Engineer: The target is an NTP pyrophosphohydrolase MazG-like domain-containing protein from Pseudomonadota.

Target sequence: MDLKEIIDKQVAMDICHGFPVSFDSEAEAYAQLSKDLVGLLGEVGEFANIIKKINIKLDRPKEYELDISVAKEKLGEELADTFIYMIRLAAILEIDLEKQLIDKMQRNEARYAQLRK

Starting minibinder: NKKAELFKSFLSNVYREMREKYKKSPRALKQLDDAEAEVNAVVGSDPPRALGIVISVGIKAHMTASDDAEAAQ

Predicted starting complex, target first:
Amino acid sequence: MDLKEIIDKQVAMDICHGFPVSFDSEAEAYAQLSKDLVGLLGEVGEFANIIKKINIKLDRPKEYELDISVAKEKLGEELADTFIYMIRLAAILEIDLEKQLIDKMQRNEARYAQLRK
Amino acid sequence: NKKAELFKSFLSNVYREMREKYKKSPRALKQLDDAEAEVNAVVGSDPPRALGIVISVGIKAHMTASDDAEAAQ
Repeated sequence: MDLKEIIDKQVAMDICHGFPVSFDSEAEAYAQLSKDLVGLLGEVGEFANIIKKINIKLDRPKEYELDISVAKEKLGEELADTFIYMIRLAAILEIDLEKQLIDKMQRNEARYAQLRK
Repeated sequence: NKKAELFKSFLSNVYREMREKYKKSPRALKQLDDAEAEVNAVVGSDPPRALGIVISVGIKAHMTASDDAEAAQ
């Protein structure tokens, strides 16, 4: 499954479950963007919580109970949740997320090639 | 002007959604209130700084609310 197919499938699933990405007005779209932005920040916050707990464990391994390999699995889940929110934001804004990513990667590669010279 | 008013309205909506999400954490709500006061002070003169404050407090408020929920269990 390529990135475009993943994005399209996620958007279709959201619509099916009552989370639309198309709206009758710009005001309604930006109201939903506000909610989804808060959701995105929440997922980043949960990722940060897990990093904080891992750092506590690394700093005090005998005093703090945490299975780091389990915590790493949860980090992966939060990254996926974050990406799903980014897919929603792009869909509501009618942005081609895959194209934006590829274009940005190409610009970064050109800039880094100049720095190696 | 219209762009400045739309930006302020957007930030106000974001704060409203954050307060609803974290309404069970008085500490998180205070962080949001303090940050909104700071945002209102700079949004006209330094919009990038205003946005940075919103992003930072959103993450901090979530971490605070998560800690408070764990303590209440």

Analyst: All structures and changes in binding here are computational predictions, with no measurement to confirm them.

Engineer: The first step is G58W on the binder's helix 3. How does it do?

Analyst: It scores below the starting design, which remains the parent. Gly58 only grazes the target's Leu41. Tryptophan may be too large for that space, but the variant has no reliable bound model to show it.

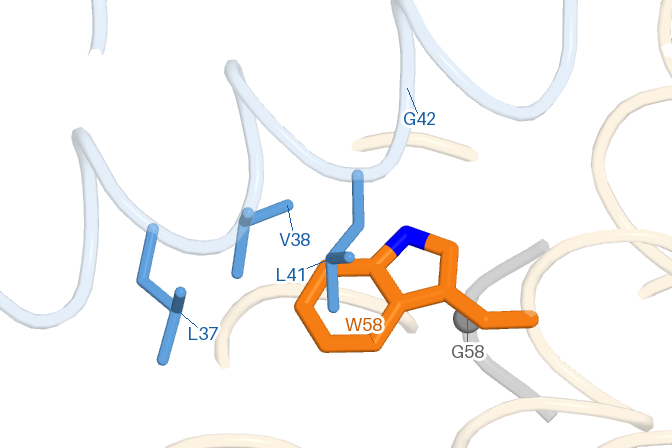
G58W with target Leu37, Val38, Leu41 and Gly42; close-ups show old side chains in gray, new ones in orange and target residues in blue. These views use one predicted model apiece and draw its polar contacts as dashes; the text counts only contacts that most of the models share.

Engineer: What about G58I with I59K?

Analyst: The pair underperforms the parent in silico. It adds bulk at position 58 and puts a charge where Ile59 rests against the target's nonpolar Val44. Either could be responsible, and the new contacts are uncertain.

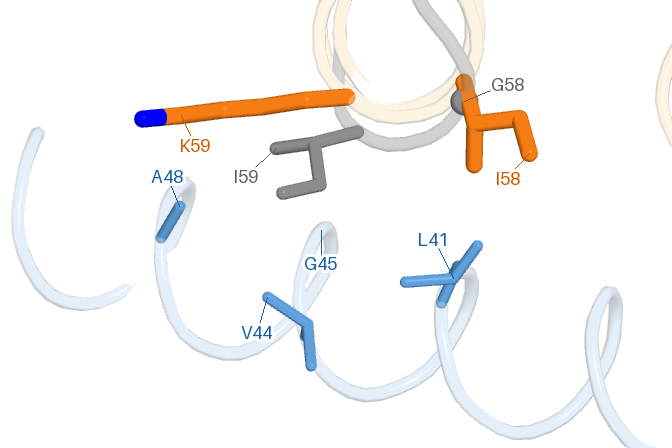
G58I and I59K with target Leu41, Val44, Gly45 and Ala48.

Engineer: And E17R, V54F and D67K together?

Analyst: They are predicted to destabilize the complex. In the parent, Glu17 lies against target Lys35 and Val38, Val54 brushes target Leu41, and Asp67 forms a salt bridge with target Lys52. Both charge reversals could bring repulsion from those lysines, though the variant cannot be placed with confidence.

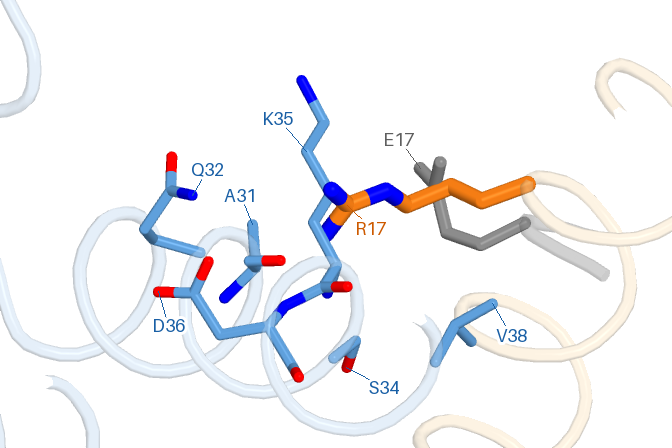
E17R overlaid on the parent's pose, with target Ser34, Lys35 and Val38.

Engineer: What does E17L do on helix 1?

Analyst: It scores far above the parent and replaces it. Leu17 keeps the contacts with target Lys35 and Val38 and adds Ser34, while the binder's Phe10 gains target Leu33. Despite the lysine's charge, this patch seems to prefer a nonpolar partner, probably because valine and the lysine's hydrocarbon stem offer a greasy surface.

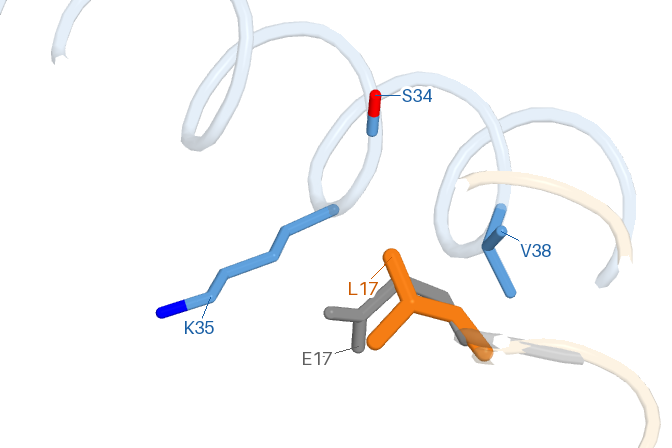
E17L with target Ser34, Lys35 and Val38.

Engineer: How does L17E with M63E compare?

Analyst: This step is predicted to destabilize the complex greatly. Glu17 touches the same target residues as leucine, but undoes the previous gain in nonpolar character. Met63 lies against target Gly45, Ala48 and Asn49; Glu63 keeps only Asn49 and adds a salt bridge to target Lys52. That bridge apparently cannot offset the two lost hydrophobic side chains.

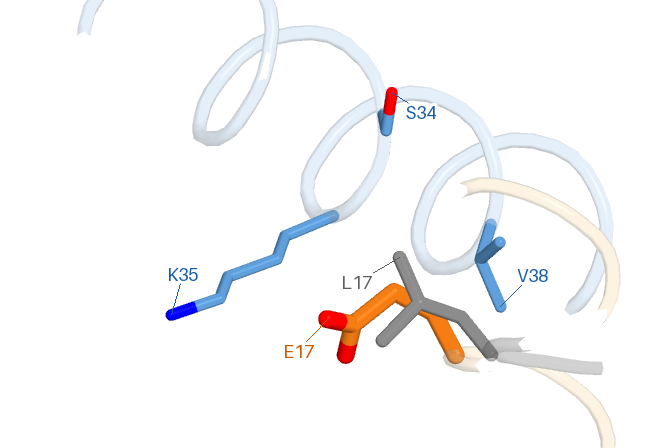
L17E with target Ser34, Lys35 and Val38.

Engineer: What happens with V14L and I55L?

Analyst: The variant falls far below the parent in silico. Val14 sits against target Ser34 and Leu37, and Ile55 against target Leu41. Both stay hydrophobic, so size or branching may matter, but no dependable arrangement emerges and neither mutation is isolated.

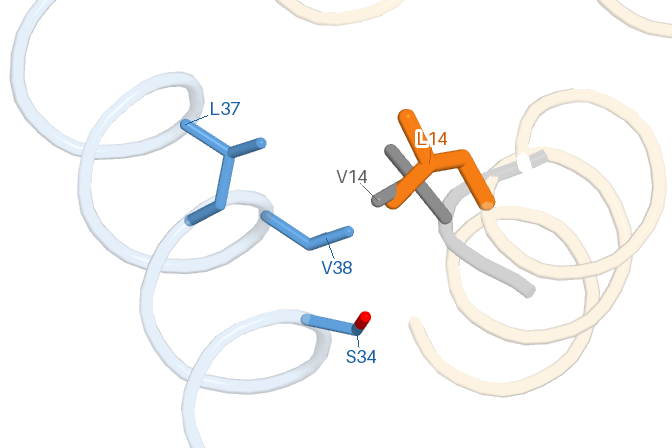
V14L with target Ser34, Leu37 and Val38.

Engineer: And N13L?

Analyst: It scores far below the parent. Asn13 both touches and hydrogen-bonds to the target's Ser34. Leucine keeps the contact, but its side chain cannot bond to a hydroxyl, which suggests that this position needs a polar group.

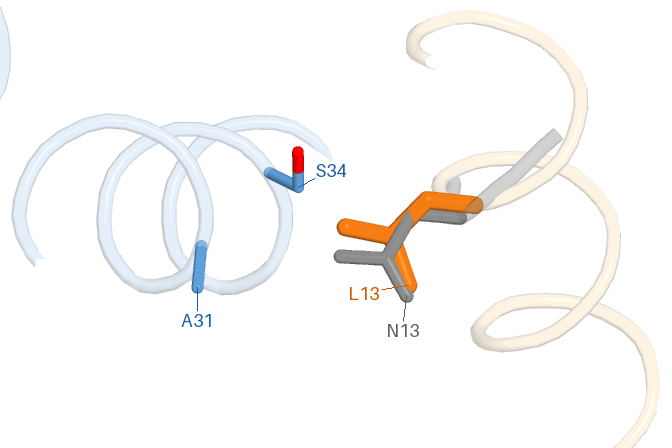
N13L with target Ala31 and Ser34.

Engineer: What if N13L comes with I59Y and D67A?

Analyst: That combination underperforms heavily in silico. It removes the side chains that hydrogen-bond to target Ser34 and pair with target Lys52, and enlarges the one facing target Val44. The new geometry is unresolved. Since N13L is costly alone, this says little about the other two.

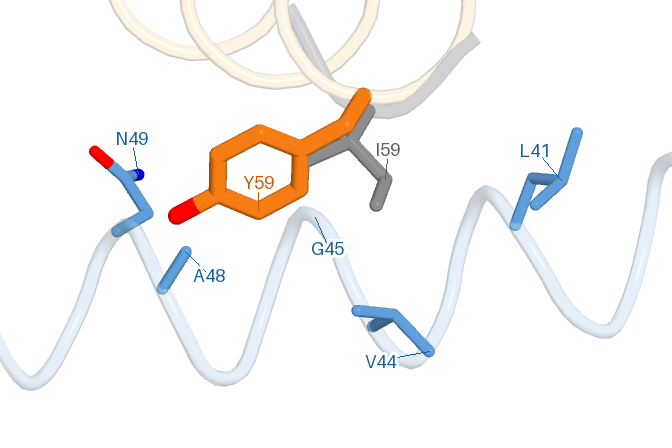
I59Y overlaid on the parent's pose, with target Leu41, Val44 and Ala48.

Engineer: How does N13F fare?

Analyst: It is predicted to destabilize the complex substantially. Its contacts cannot be assigned, but phenylalanine, like leucine, has no side-chain group to replace asparagine's hydrogen bond with target Ser34.

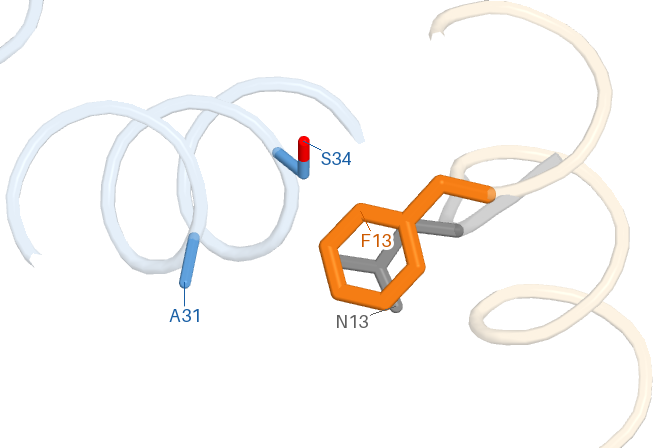
N13F with target Ala31 and Ser34.

Engineer: What about M18E?

Analyst: It scores far below the parent. Met18 leans on the target's Val38, where a carboxylate would probably give up water without finding a polar partner. That is an inference, as the model of this variant is unreliable.

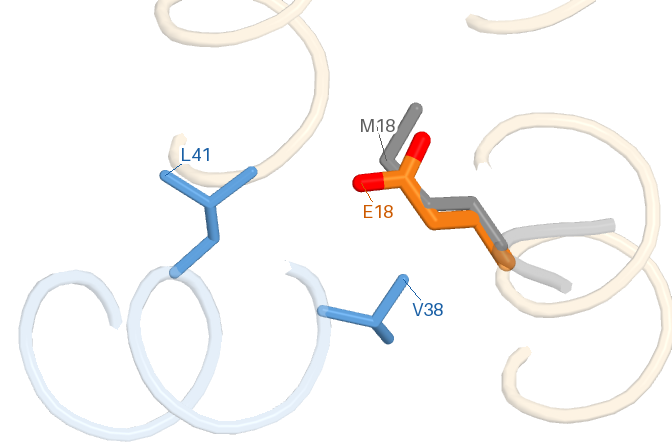
M18E with target Val38 and Leu41.

Engineer: And M63T, on helix 3?

Analyst: It underperforms the parent in silico. Methionine spans target Gly45, Ala48 and Asn49, whereas threonine reaches only Asn49. Glycine and alanine leave a low spot on the target helix, which a long, flexible side chain plausibly fills better.

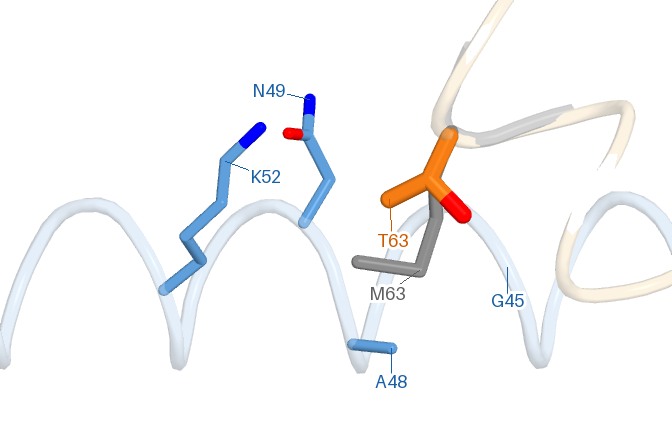
M63T with target Gly45, Ala48, Asn49 and Lys52.

Engineer: What does H62F do?

Analyst: This mutation is predicted to destabilize the complex. Either ring lies over target Gly42, Gly45 and Glu46, but only histidine hydrogen-bonds to Glu46 and the Gly42 backbone. Its ring nitrogens seem to contribute something that shape alone does not.

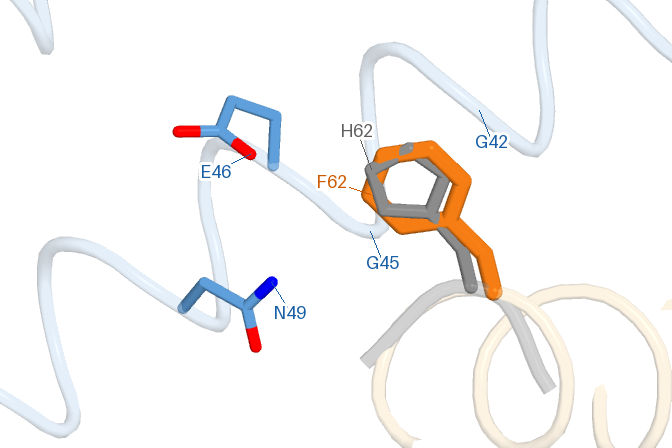
H62F with target Gly42, Gly45, Glu46 and Asn49.

Engineer: How about I55F with M63I?

Analyst: The pair outperforms the parent in silico and is carried forward. Phe55 keeps isoleucine's contact with target Leu41 and extends to Leu37, and the binder's Leu6 gains target Tyr30. Meanwhile, Ile63 only skims the patch that methionine covered, and His62 loses its bond to the target's Gly42 backbone. Wider hydrophobic coverage may outweigh those losses, but neither mutation can be credited alone.

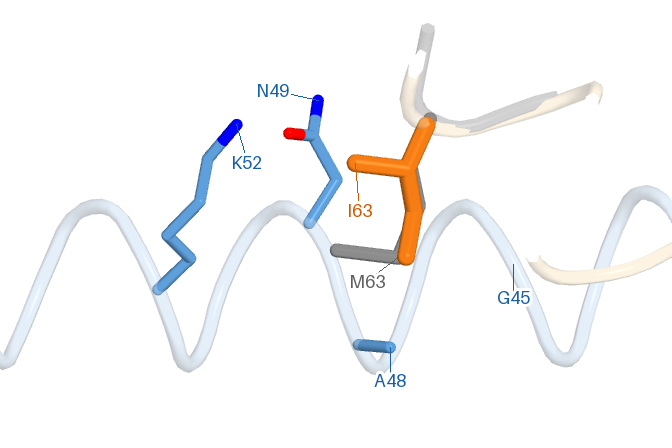
M63I with target Gly45, Ala48, Asn49 and Lys52.

Engineer: What happens with L17Y?

Analyst: It scores far below the new parent. Tyrosine meets target Ser34, Lys35 and Val38, as leucine does. However, the binder's Leu6 and Phe10 both lose target Tyr30, and Phe10 loses its backbone hydrogen bond to target Ser34. The larger ring may shift how helix 1 sits.

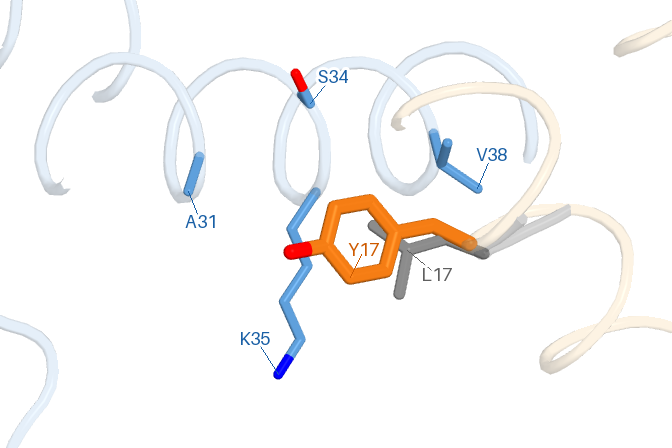
L17Y with target Ala31, Ser34, Lys35 and Val38.

Engineer: And L6H, M18L and K21L in one step?

Analyst: Together they are predicted to destabilize the complex greatly. In the parent, Leu6 contacts target Glu26 and Tyr30, Met18 contacts target Val38, and Lys21 lightly brushes target Val38 and Gly42. With no trustworthy structure for the variant, the contacts don't explain the drop.

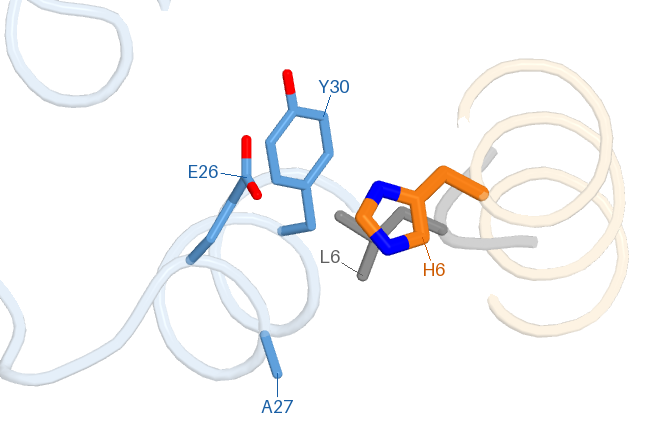
L6H with target Glu26, Ala27 and Tyr30.

Engineer: How do L6Q, V14I and M18R fare?

Analyst: They underperform in silico by a wide margin. Polar or charged groups replace the nonpolar ones facing target Tyr30 and Val38, and position 14 grows beside target Ser34 and Leu37. Poorer hydrophobic packing is plausible, but the binding mode is uncertain and the effects can't be separated.

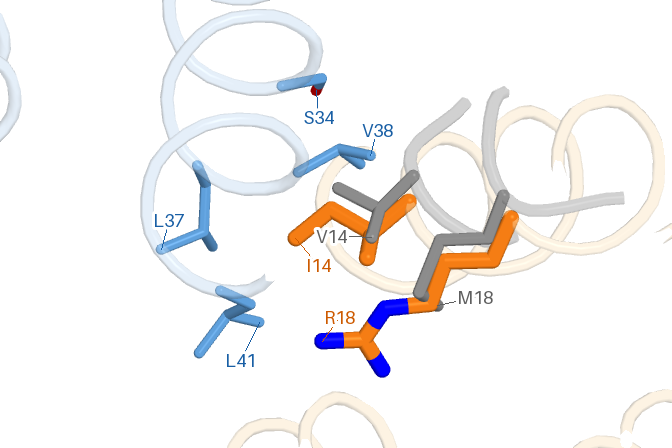
V14I and M18R with target Ser34, Leu37, Val38 and Leu41.

Engineer: What about V54T, I63M and S66R?

Analyst: This set is predicted to stabilize the complex and becomes the parent. Thr54, like valine, hardly reaches target Leu41. The restored Met63 settles against target Ala48, Asn49 and Lys52, which isoleucine only skimmed, and the binder's Val14 gains target Val38.

Arg66 trades serine's hydrogen bond to target Asn49 for a packing contact and forms a salt bridge with target Glu46, although it also nears the positive charge of target Lys53. The bridge and the methionine may both help, but their shares are unknown.

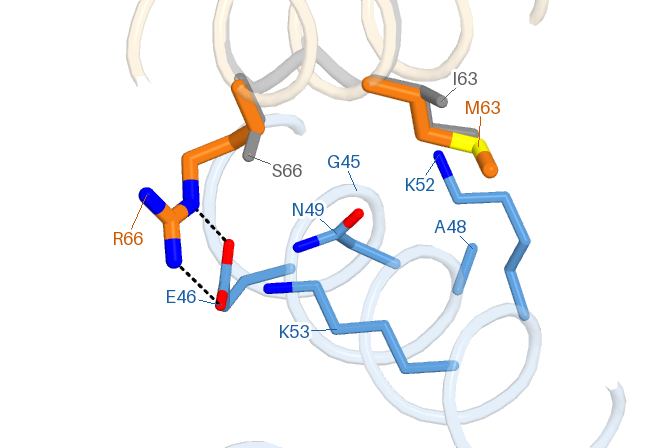
I63M and S66R with target Glu46, Ala48, Asn49, Lys52 and Lys53.

Engineer: Which design ranks highest overall?

Analyst: That one, which scores far above the start and has a confidently predicted interface. It carries E17L, V54T, I55F and S66R.

Its sequence is: NKKAELFKSFLSNVYRLMREKYKKSPRALKQLDDAEAEVNAVVGSDPPRALGITFSVGIKAHMTARDDAEAAQ

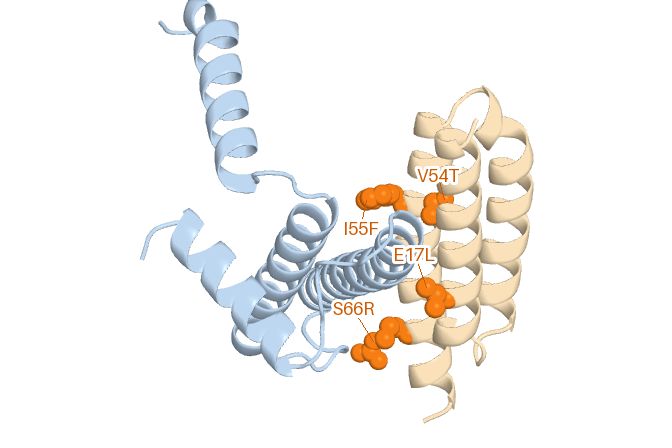
The final complex, with the target pale blue, the binder pale orange and the side chains from E17L, V54T, I55F and S66R as orange spheres.

Engineer: So what does this target want from a binder?

Analyst: The predictions favor nonpolar coverage of the target's helical face from Tyr30 to Ala48. On the binder, helix 1 supplies Phe10, Val14, Leu17 and Met18, with leucine at 17 the clearest single gain. Helix 3 supplies an aromatic Phe55, an aliphatic Ile59 and a long, flexible Met63.

They also favor certain polar side chains. Asparagine is preferred at binder position 13, beside target Ser34, although the final model shows contact there without the hydrogen bond. Histidine at 62 hydrogen-bonds to target Glu46. The binder's Lys3, Arg66, Asp67 and Glu70 pair with target Glu26, Glu46, Lys52 and Lys53 respectively, though no step isolates those salt bridges.

The predictions disfavor tryptophan at binder position 58, leucine or phenylalanine at 13, glutamate or tyrosine at 17, glutamate at 18, phenylalanine at 62 and threonine at 63. Larger residues at 14 and polar ones at 6 also look risky, but that evidence comes only from combined mutations.